Designing an antibody Fv against dihydroneopterin aldolase

Our target is 7,8-dihydroneopterin aldolase from Bacteroidota, an enzyme of folate biosynthesis.

Here is the target sequence: MENRITINDIRSYAFHGCMAEEEKTGAFFRTDVEMETDFRQAAENDDISGTVNYAAVYGIVQAEMKIRSRLIENVAYRIFVSIKKTFPQIKHLRIRVAKLNPPMDGNVGSAAVEIND

And here is the starting Fv: VH: DVQLQESGPSLVKPSQTLSLTCSVTGDSKDIYLWSWIRKFPGNRLEYMGYVDVFGNTDYNPSLKSRISITRDTSKNQYYLDLNSVTTEDTATYYCANRNGDYWGQGTLVTVSA VL: DIVLTQSPATLSVTPGNSVSLSCRASQSIGSYLHWYQQKSHESPRLLIKFANELQSGIPSRFSGSGSGTDFTLSINSVETEDFGMYFCQQLYEQLPTFGGGTKLEIK

The predicted pose of the binder on its target:
């Protein structure tokens, strides 16, 4: 049985990208985090020390989003590495970073990268 | 056009909290980051911090333990709280957007016993 | 921490002459630098965006140049209304910071 903690729809205004407009004026980003971890003991005993602190995960995401990257793959990778290092009890981690309404031809709602292990 | 106006007390005593309001009128739909800046006697400018459309903030490290910037989207207002003020916080306070093309007229705040 | 150093601290000029104001960054900031003017009892006014882009409504006697660490604001044929403070601001980091300013005064 897989036990998961998810933090969905983390919104950030940040300056990632290669196009001049994105670098100058910024863009909207959405990050989604999914973590597989064994929190059964914490759930049974109402013990926050036995689970992953999702406020800390949120803080990692926002801190990395403040560091400018040319590629959204790079910021996604930095988020992934930082979360895995901080919470080695995570068995599987999924990170999805999406640039909303990207400046490109067509009517595109988002462009995203996803990192899984 | 966008217009910004600061309001709040002009005199605050040491150790108190300085609280200011920025009221925004006009078409601000394309402005996503709202800032507080101050000018000291002697003409030095300091960028204090900003709040974004999602309520996320970033603060000048020299102020991080004392500053809070918040927003009320229903009133189209942004707020500055600066705790534990001293006479060194005497300055003219401005609200502005991060890109710097819209500024309030500024409000002088004096911190004095 | 990006430090912006403006020089000179004070610049005296006779109206009609041209001047250049310097801003140096402690590390490369690309072209992410704005220039502001602030006259007595007024709010700062954005003059130049992104090192060299003239803001709408600003006279063409103002121009900006430079990239990386060295930036210049030029004022061609200074007019009496140009006296006041001039600030550079970096926007390379998500939290912007200002230089120390240059006072432009009548000679």
């Amino acid at each position: 049985m897989e036990n998961r903690i998810t933090i969905n729809d983390i919104r950030s205004y940040a300056f990632h990208g290669c196009m001049a407009e994105e670098e100058k004026t910024g863009a909207f980003f959405r990050t989604d985090v999914e973590m597989e971890t064994d929190f059964r003991q914490a759930a049974e005993n109402d013990d926050i020390s036995g689970t992953v602190n999702y406020a800390a995960v949120y803080g990692i995401v926002q801190a990395e989003m403040k560091i400018r990257s040319r590629l959204i793959e790079n910021v996604a990778y930095r988020i992934f590495v930082s979360i895995k290092k901080t919470f080695p009890q995570i068995k599987h981690l999924r990170i999805r970073v999406a640039k909303l309404n990207p400046p490109m031809d067509g009517n595109v709602g988002s462009a995203a990268v996803e990192i899984n292990d | 056009d966008v217009q910004l106006q600061e309001s709040g007390p002009s005199l605050v005593k040491p150790s108190q909290t300085l609280s200011l309001t920025c009221s925004v009128t006009g078409d601000s739909k394309d402005i996503y980051l709202w800032s507080w800046i101050r000018k000291f006697p002697g003409n030095r400018l300091e960028y204090m911090g900003y709040v974004d459309v999602f309520g996320n903030t970033d603060y000048n490290p020299s102020l991080k333990s004392r500053i809070s910037i918040t927003r009320d989207t229903s009133k189209n207002q942004y707020y500055l709280d600066l705790n534990s003020v001293t006479t060194e916080d005497t300055a003219t306070y401005y609200c502005a957007n991060r890109n710097g093309d819209y500024w309030g007229q500024g409000t002088l705040v004096t911190v004095s016993a | 921490d990006i430090v912006l150093t403006q020089s000179p601290a004070t610049l005296s000029v006779t109206p009609g002459n041209s001047v250049s104001l310097s801003c140096r960054a402690s590390q490369s900031i690309g072209s992410y630098l704005h220039w502001y003017q602030q006259k007595s009892h007024e709010s700062p006014r954005l003059l130049i965006k992104f090192a060299n882009e003239l803001q709408s409504g600003i006279p063409s006697r103002f121009s900006g140049s430079g990239s990386g660490t060295d930036f210049t604001l030029s004022i061609n044929s200074v007019e009496t209304e140009d006296f006041g403070m001039y600030f550079c601001q970096q926007l390379y980091e998500q939290l912007p910071t200002f230089g120390g300013g240059t006072k432009l005064e009548i000679k």

The target's site combines strand residues (Arg11, Ser12, Tyr13, Phe28), helix residues (Glu23, Lys24, Tyr58, Gln62, Lys66) and loop residues (Phe15, Arg68). Binder residues carry a VH or VL label and are numbered sequentially along each chain; unlabelled residues are the target's. All structures and binding effects here are computed, not measured. Each design is compared with the parent sequence, meaning the best one so far.

We begin with VH Y32D: no predicted change in binding. The tyrosine in CDR-H1 lies against Tyr13 and Phe28, whereas aspartate only grazes Tyr13. Those ring contacts seem dispensable here, but nothing is gained, so tyrosine stays.

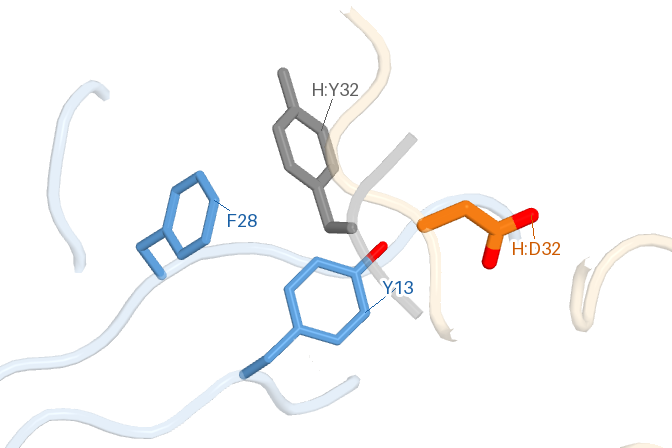
VH Y32D beside Tyr13 and Phe28, with the old side chain gray, the new one orange and target residues blue. Dashes in these pictures mark polar contacts in a single prediction; the text counts only contacts that most of the models share.

VH N56V/T57K, in CDR-H2, is predicted to make the binder superior to the parent sequence. VH Asn56 hydrogen-bonds to Tyr58 and the Arg11 backbone; valine gives up both and rests against Gln62. VH Lys57 keeps threonine's backbone hydrogen bond to Lys66, and VH Phe54 gains contact with Tyr13. Nonpolar packing may be worth more here than the lost bonds, though this design cannot separate the substitutions. Both carry forward.

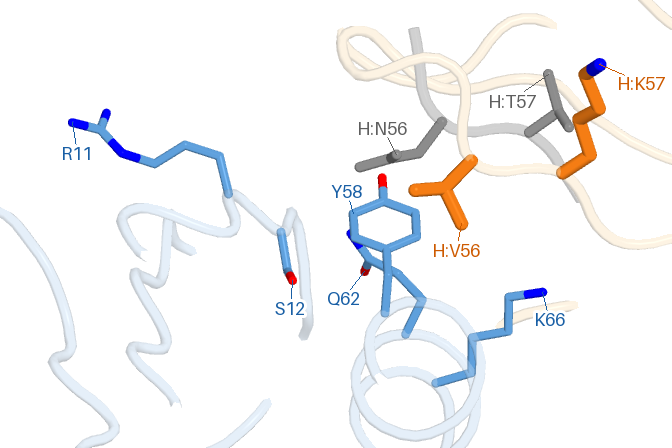
VH N56V/T57K with Arg11, Ser12, Tyr58, Gln62 and Lys66.

For VH L33I, the computed outcome is positive for binding. Leucine and isoleucine both meet Tyr13 and Phe15 from CDR-H1, so the contacts don't explain the gain. Perhaps branching nearer the backbone fits those rings better. Isoleucine joins the parent sequence.

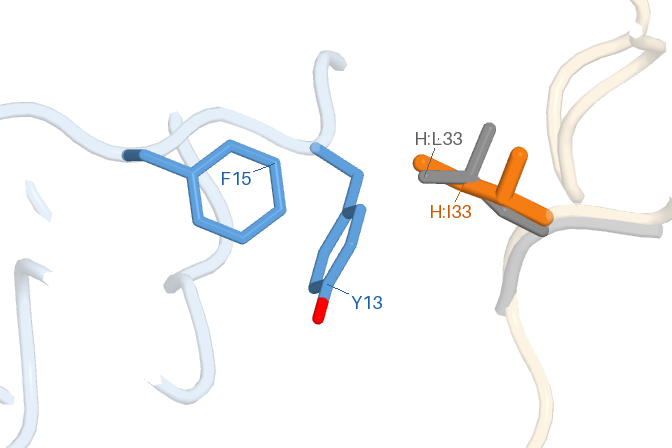
VH L33I with Tyr13 and Phe15.

What VH F54H does to predicted binding is weaken it sharply. This CDR-H2 phenylalanine covers Arg11, Ser12, Tyr13 and Phe28. Histidine loses Tyr13, although VH Val53 now touches Phe28. A smaller, more polar ring is probably a poor match for this aromatic patch, and we keep phenylalanine.

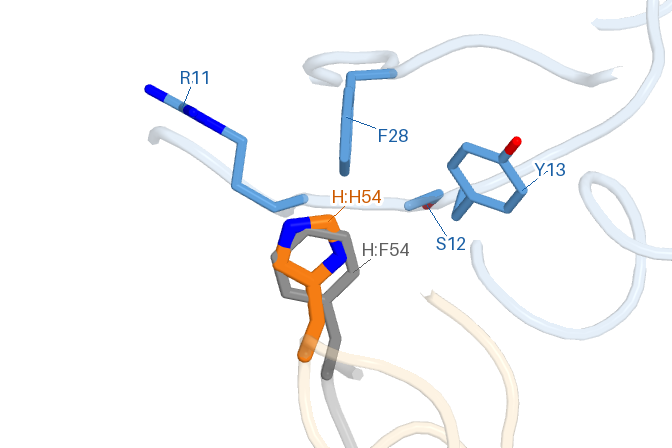
VH F54H with Arg11, Ser12, Tyr13 and Phe28.

VH D58E: a worse binder, by prediction. In the parent sequence this CDR-H2 aspartate only brushes Lys66, and the longer glutamate forms a salt bridge with it. But VL Gln94 loses its hydrogen bond to the Tyr13 backbone and its contact with Phe15. The bridge may come at its neighbor's expense, so aspartate stays.

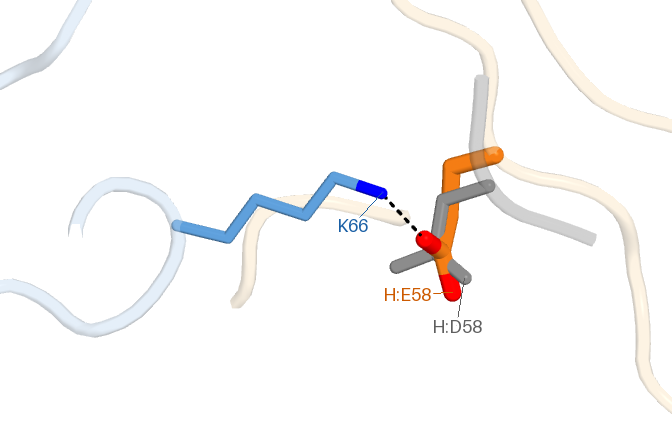
VH D58E with Lys66.

VH Y50M/R98G is expected to leave the binder far inferior to the parent sequence. VH Tyr50 in CDR-H2 skims Lys66, and VH Arg98 in CDR-H3 leans on Phe15, despite the like charge of Arg68 nearby. Neither replacement holds a steady contact. VL Tyr92 also stops packing against Arg68, and VL Gln94 lets go of Tyr13 and Phe15. The damage spreads across both chains, but we cannot assign it to either substitution. Both are dropped.

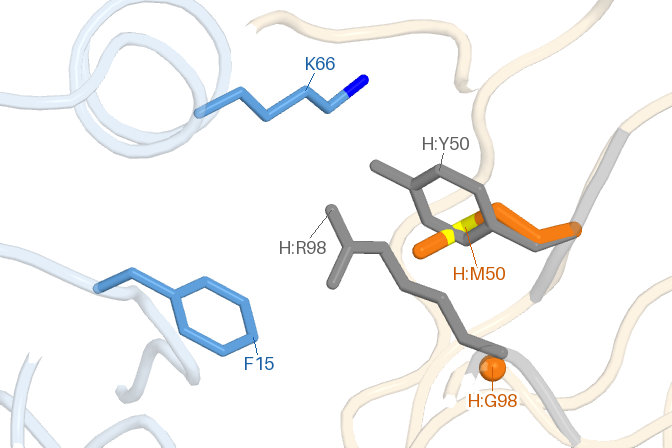
VH Y50M/R98G with Phe15 and Lys66.

With VL Y32M, the computed effect on binding is positive. The CDR-L1 tyrosine hydrogen-bonds to Glu23 and touches both Glu23 and Arg68; methionine lies along Glu23 and Lys24. Its flexible chain may suit the hydrocarbon portions of those charged residues, enough to offset losing that bond and the one from VL Gln94 to the Tyr13 backbone. Methionine carries forward.

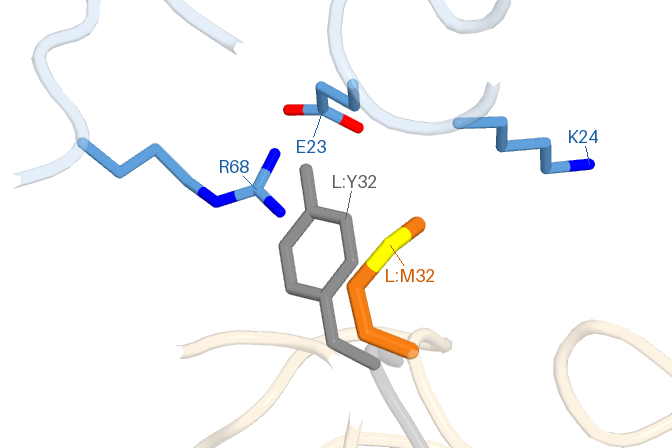
VL Y32M with Glu23, Lys24 and Arg68.

VL M32Y/Q94P weakens predicted binding. Tyrosine recovers its Glu23 hydrogen bond and Arg68 contact but leaves Lys24. In CDR-L3, proline keeps glutamine's contact with Lys66 and loses Phe15, while VH Asp58 gains a salt bridge to Lys66. Undoing the methionine could account for the decline, so proline's own effect is unclear. Neither is kept.

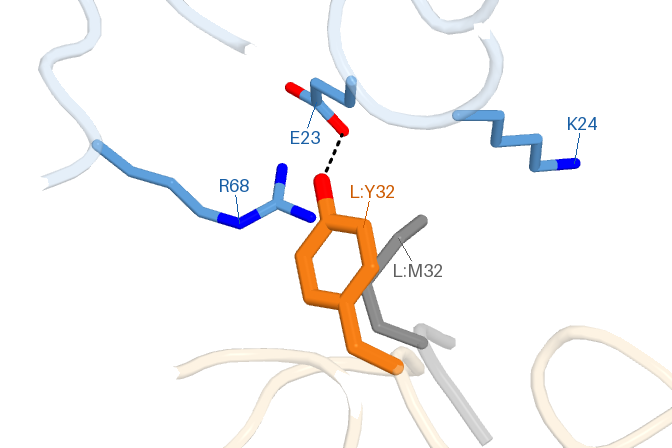
The VL M32Y substitution with Glu23, Lys24 and Arg68.

VL E53W: a much worse binder, in the prediction. This CDR-L2 glutamate forms a salt bridge with Lys24, which neutral, bulky tryptophan cannot do. The variant has no reliable placement on the target, so we cannot describe its contacts. Glutamate stays.

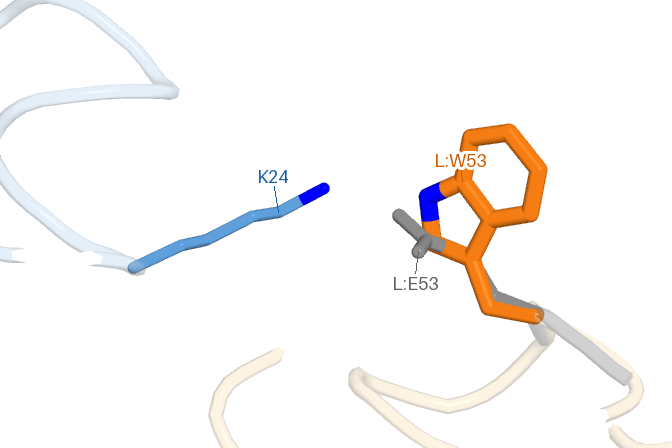
VL E53W near Lys24, with the variant laid onto the parent's pose.

VL Y92N is modelled as inferior to the parent sequence. The CDR-L3 tyrosine lies against Arg68 and hydrogen-bonds to it through its own backbone; asparagine merely grazes Glu23. VL Leu91 also loses its backbone bond to Arg68, and VL Gln94 loses Phe15. The ring plausibly holds the arginine where the loop backbone can reach it, and we retain it.

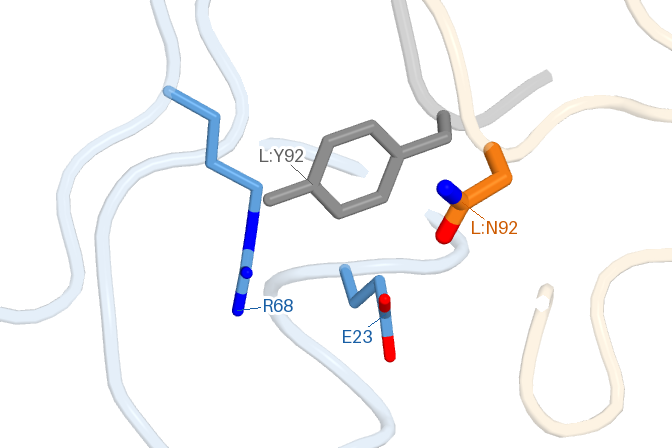
VL Y92N with Glu23 and Arg68.

For VL E53I, the computed outcome is strongly negative. The Lys24 salt bridge is again removed, and again the binding pose is uncertain. Two differently shaped nonpolar residues now share this result, which points to the missing charge more than to bulk. The parent sequence stands.

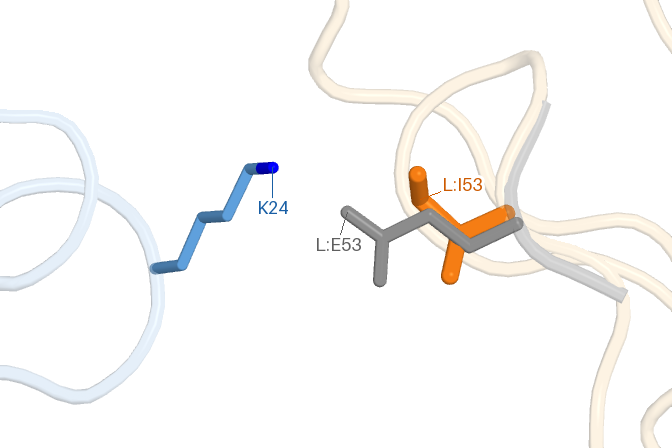
VL E53I near Lys24, with the variant laid onto the parent's pose.

What VL F50D does to predicted binding is weaken it. Like the CDR-L2 phenylalanine, aspartate touches Lys24, but it forms no salt bridge, and VL Met32 loses its contact with that lysine. An opposite charge apparently cannot replace a broad ring face here, so we set it aside.

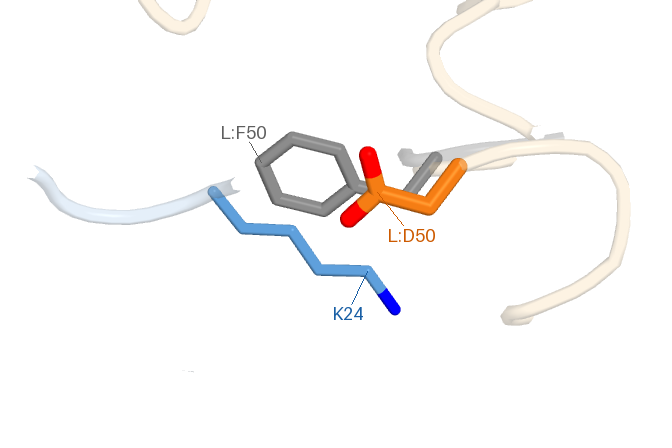
VL F50D with Lys24.

VL F50Q: a worse predicted binder. Glutamine also reaches Lys24. VL Gln94 regains its bond to the Tyr13 backbone, while VH Phe54 loses Tyr13. Since a neutral polar residue also falls short, the missing ring is the likelier cause. Phenylalanine stays.

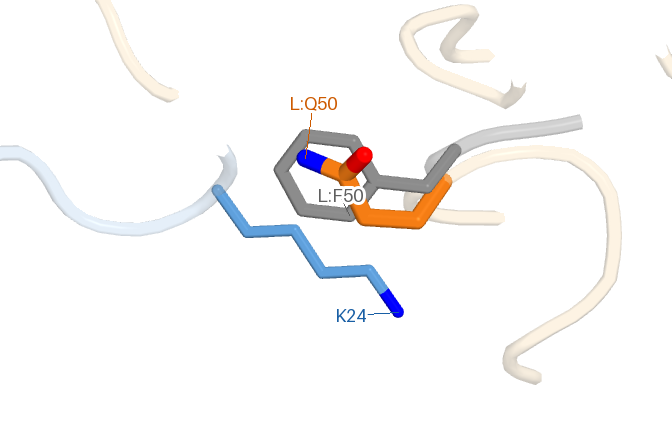
VL F50Q with Lys24.

VL F50W is expected to be on par with the parent sequence. Tryptophan rests on Lys24 as phenylalanine does, consistent with a preference for an aromatic face against the lysine. The larger ring brings no clear advantage and is not adopted.

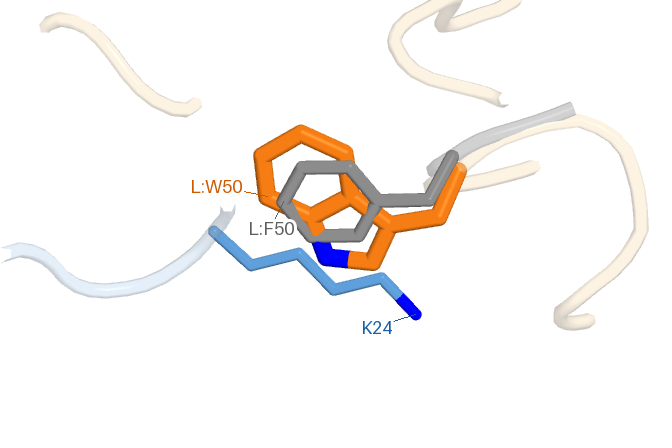
VL F50W with Lys24.

For VL S31T, computed binding is essentially flat. Serine and threonine both sit at the fringe of Lys24 in CDR-L1, where an extra methyl group probably has little to do. VL Gln94 recovers its Tyr13 backbone bond without evident benefit. We keep serine.

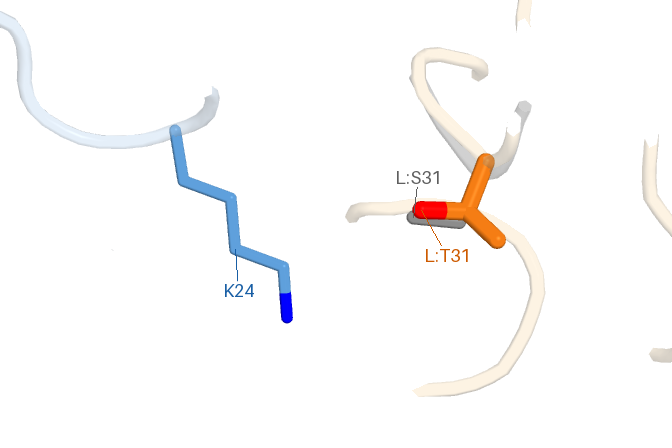
VL S31T with Lys24.

VH K57T leaves predicted binding about as it is. Either residue bonds to Lys66 through its backbone, and VH Asp58 now contacts Lys66 too. This reversal suggests that VH N56V supplied the earlier pair's gain, although the background has since changed. Lysine remains.

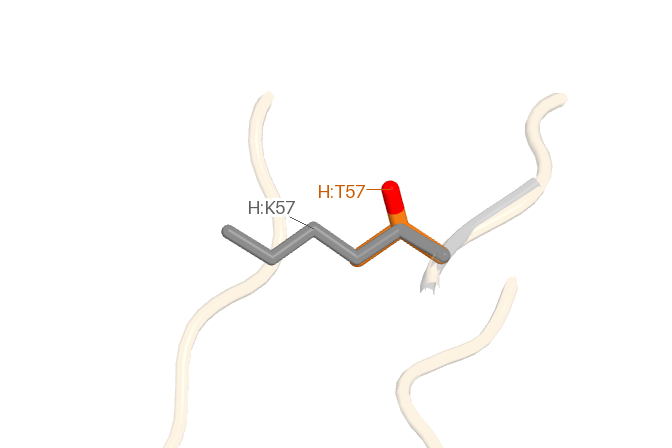
VH K57T, with no target residue close enough to be drawn.

The best design overall therefore carries VH L33I/N56V/T57K and VL Y32M. It has a confidently modelled interface and is predicted to bind far better than the start.

Here is its sequence: VH: DVQLQESGPSLVKPSQTLSLTCSVTGDSKDIYIWSWIRKFPGNRLEYMGYVDVFGVKDYNPSLKSRISITRDTSKNQYYLDLNSVTTEDTATYYCANRNGDYWGQGTLVTVSA VL: DIVLTQSPATLSVTPGNSVSLSCRASQSIGSMLHWYQQKSHESPRLLIKFANELQSGIPSRFSGSGSGTDFTLSINSVETEDFGMYFCQQLYEQLPTFGGGTKLEIK

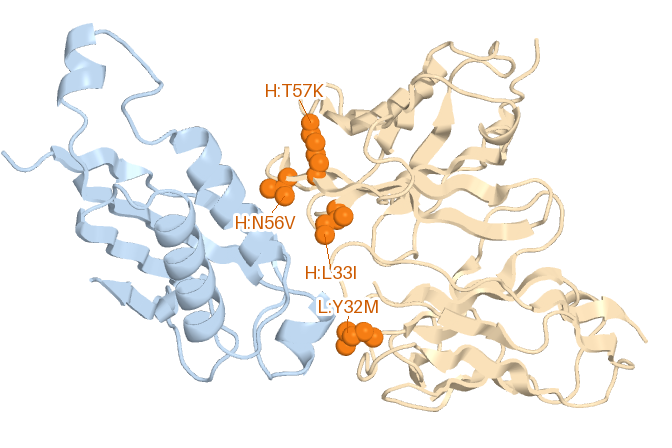
The final complex, with the target pale blue, the binder pale orange and side chains that differ from the start as orange spheres.

So what does this target want? Around Lys24, the predictions favor an acid at VL 53, an aromatic ring at VL 50 and a flexible methionine at VL 32, which also meets Glu23. At Arg68 they favor VL Tyr92, with backbone hydrogen bonds from it and VL Leu91. Around Tyr13 they favor hydrophobic packing from VH Phe54 and VH Ile33, and beside Gln62, probably valine at VH 56. VH 32, VH 57 and VL 31 tolerate the alternatives tried.

The predictions argue most strongly against nonpolar replacements for VL Glu53, histidine at VH 54, and the VH Y50M/R98G pair. They also disfavor trading the rings at VL 50 or VL 92 for smaller polar side chains, and lengthening VH Asp58 to glutamate, even though that adds a salt bridge.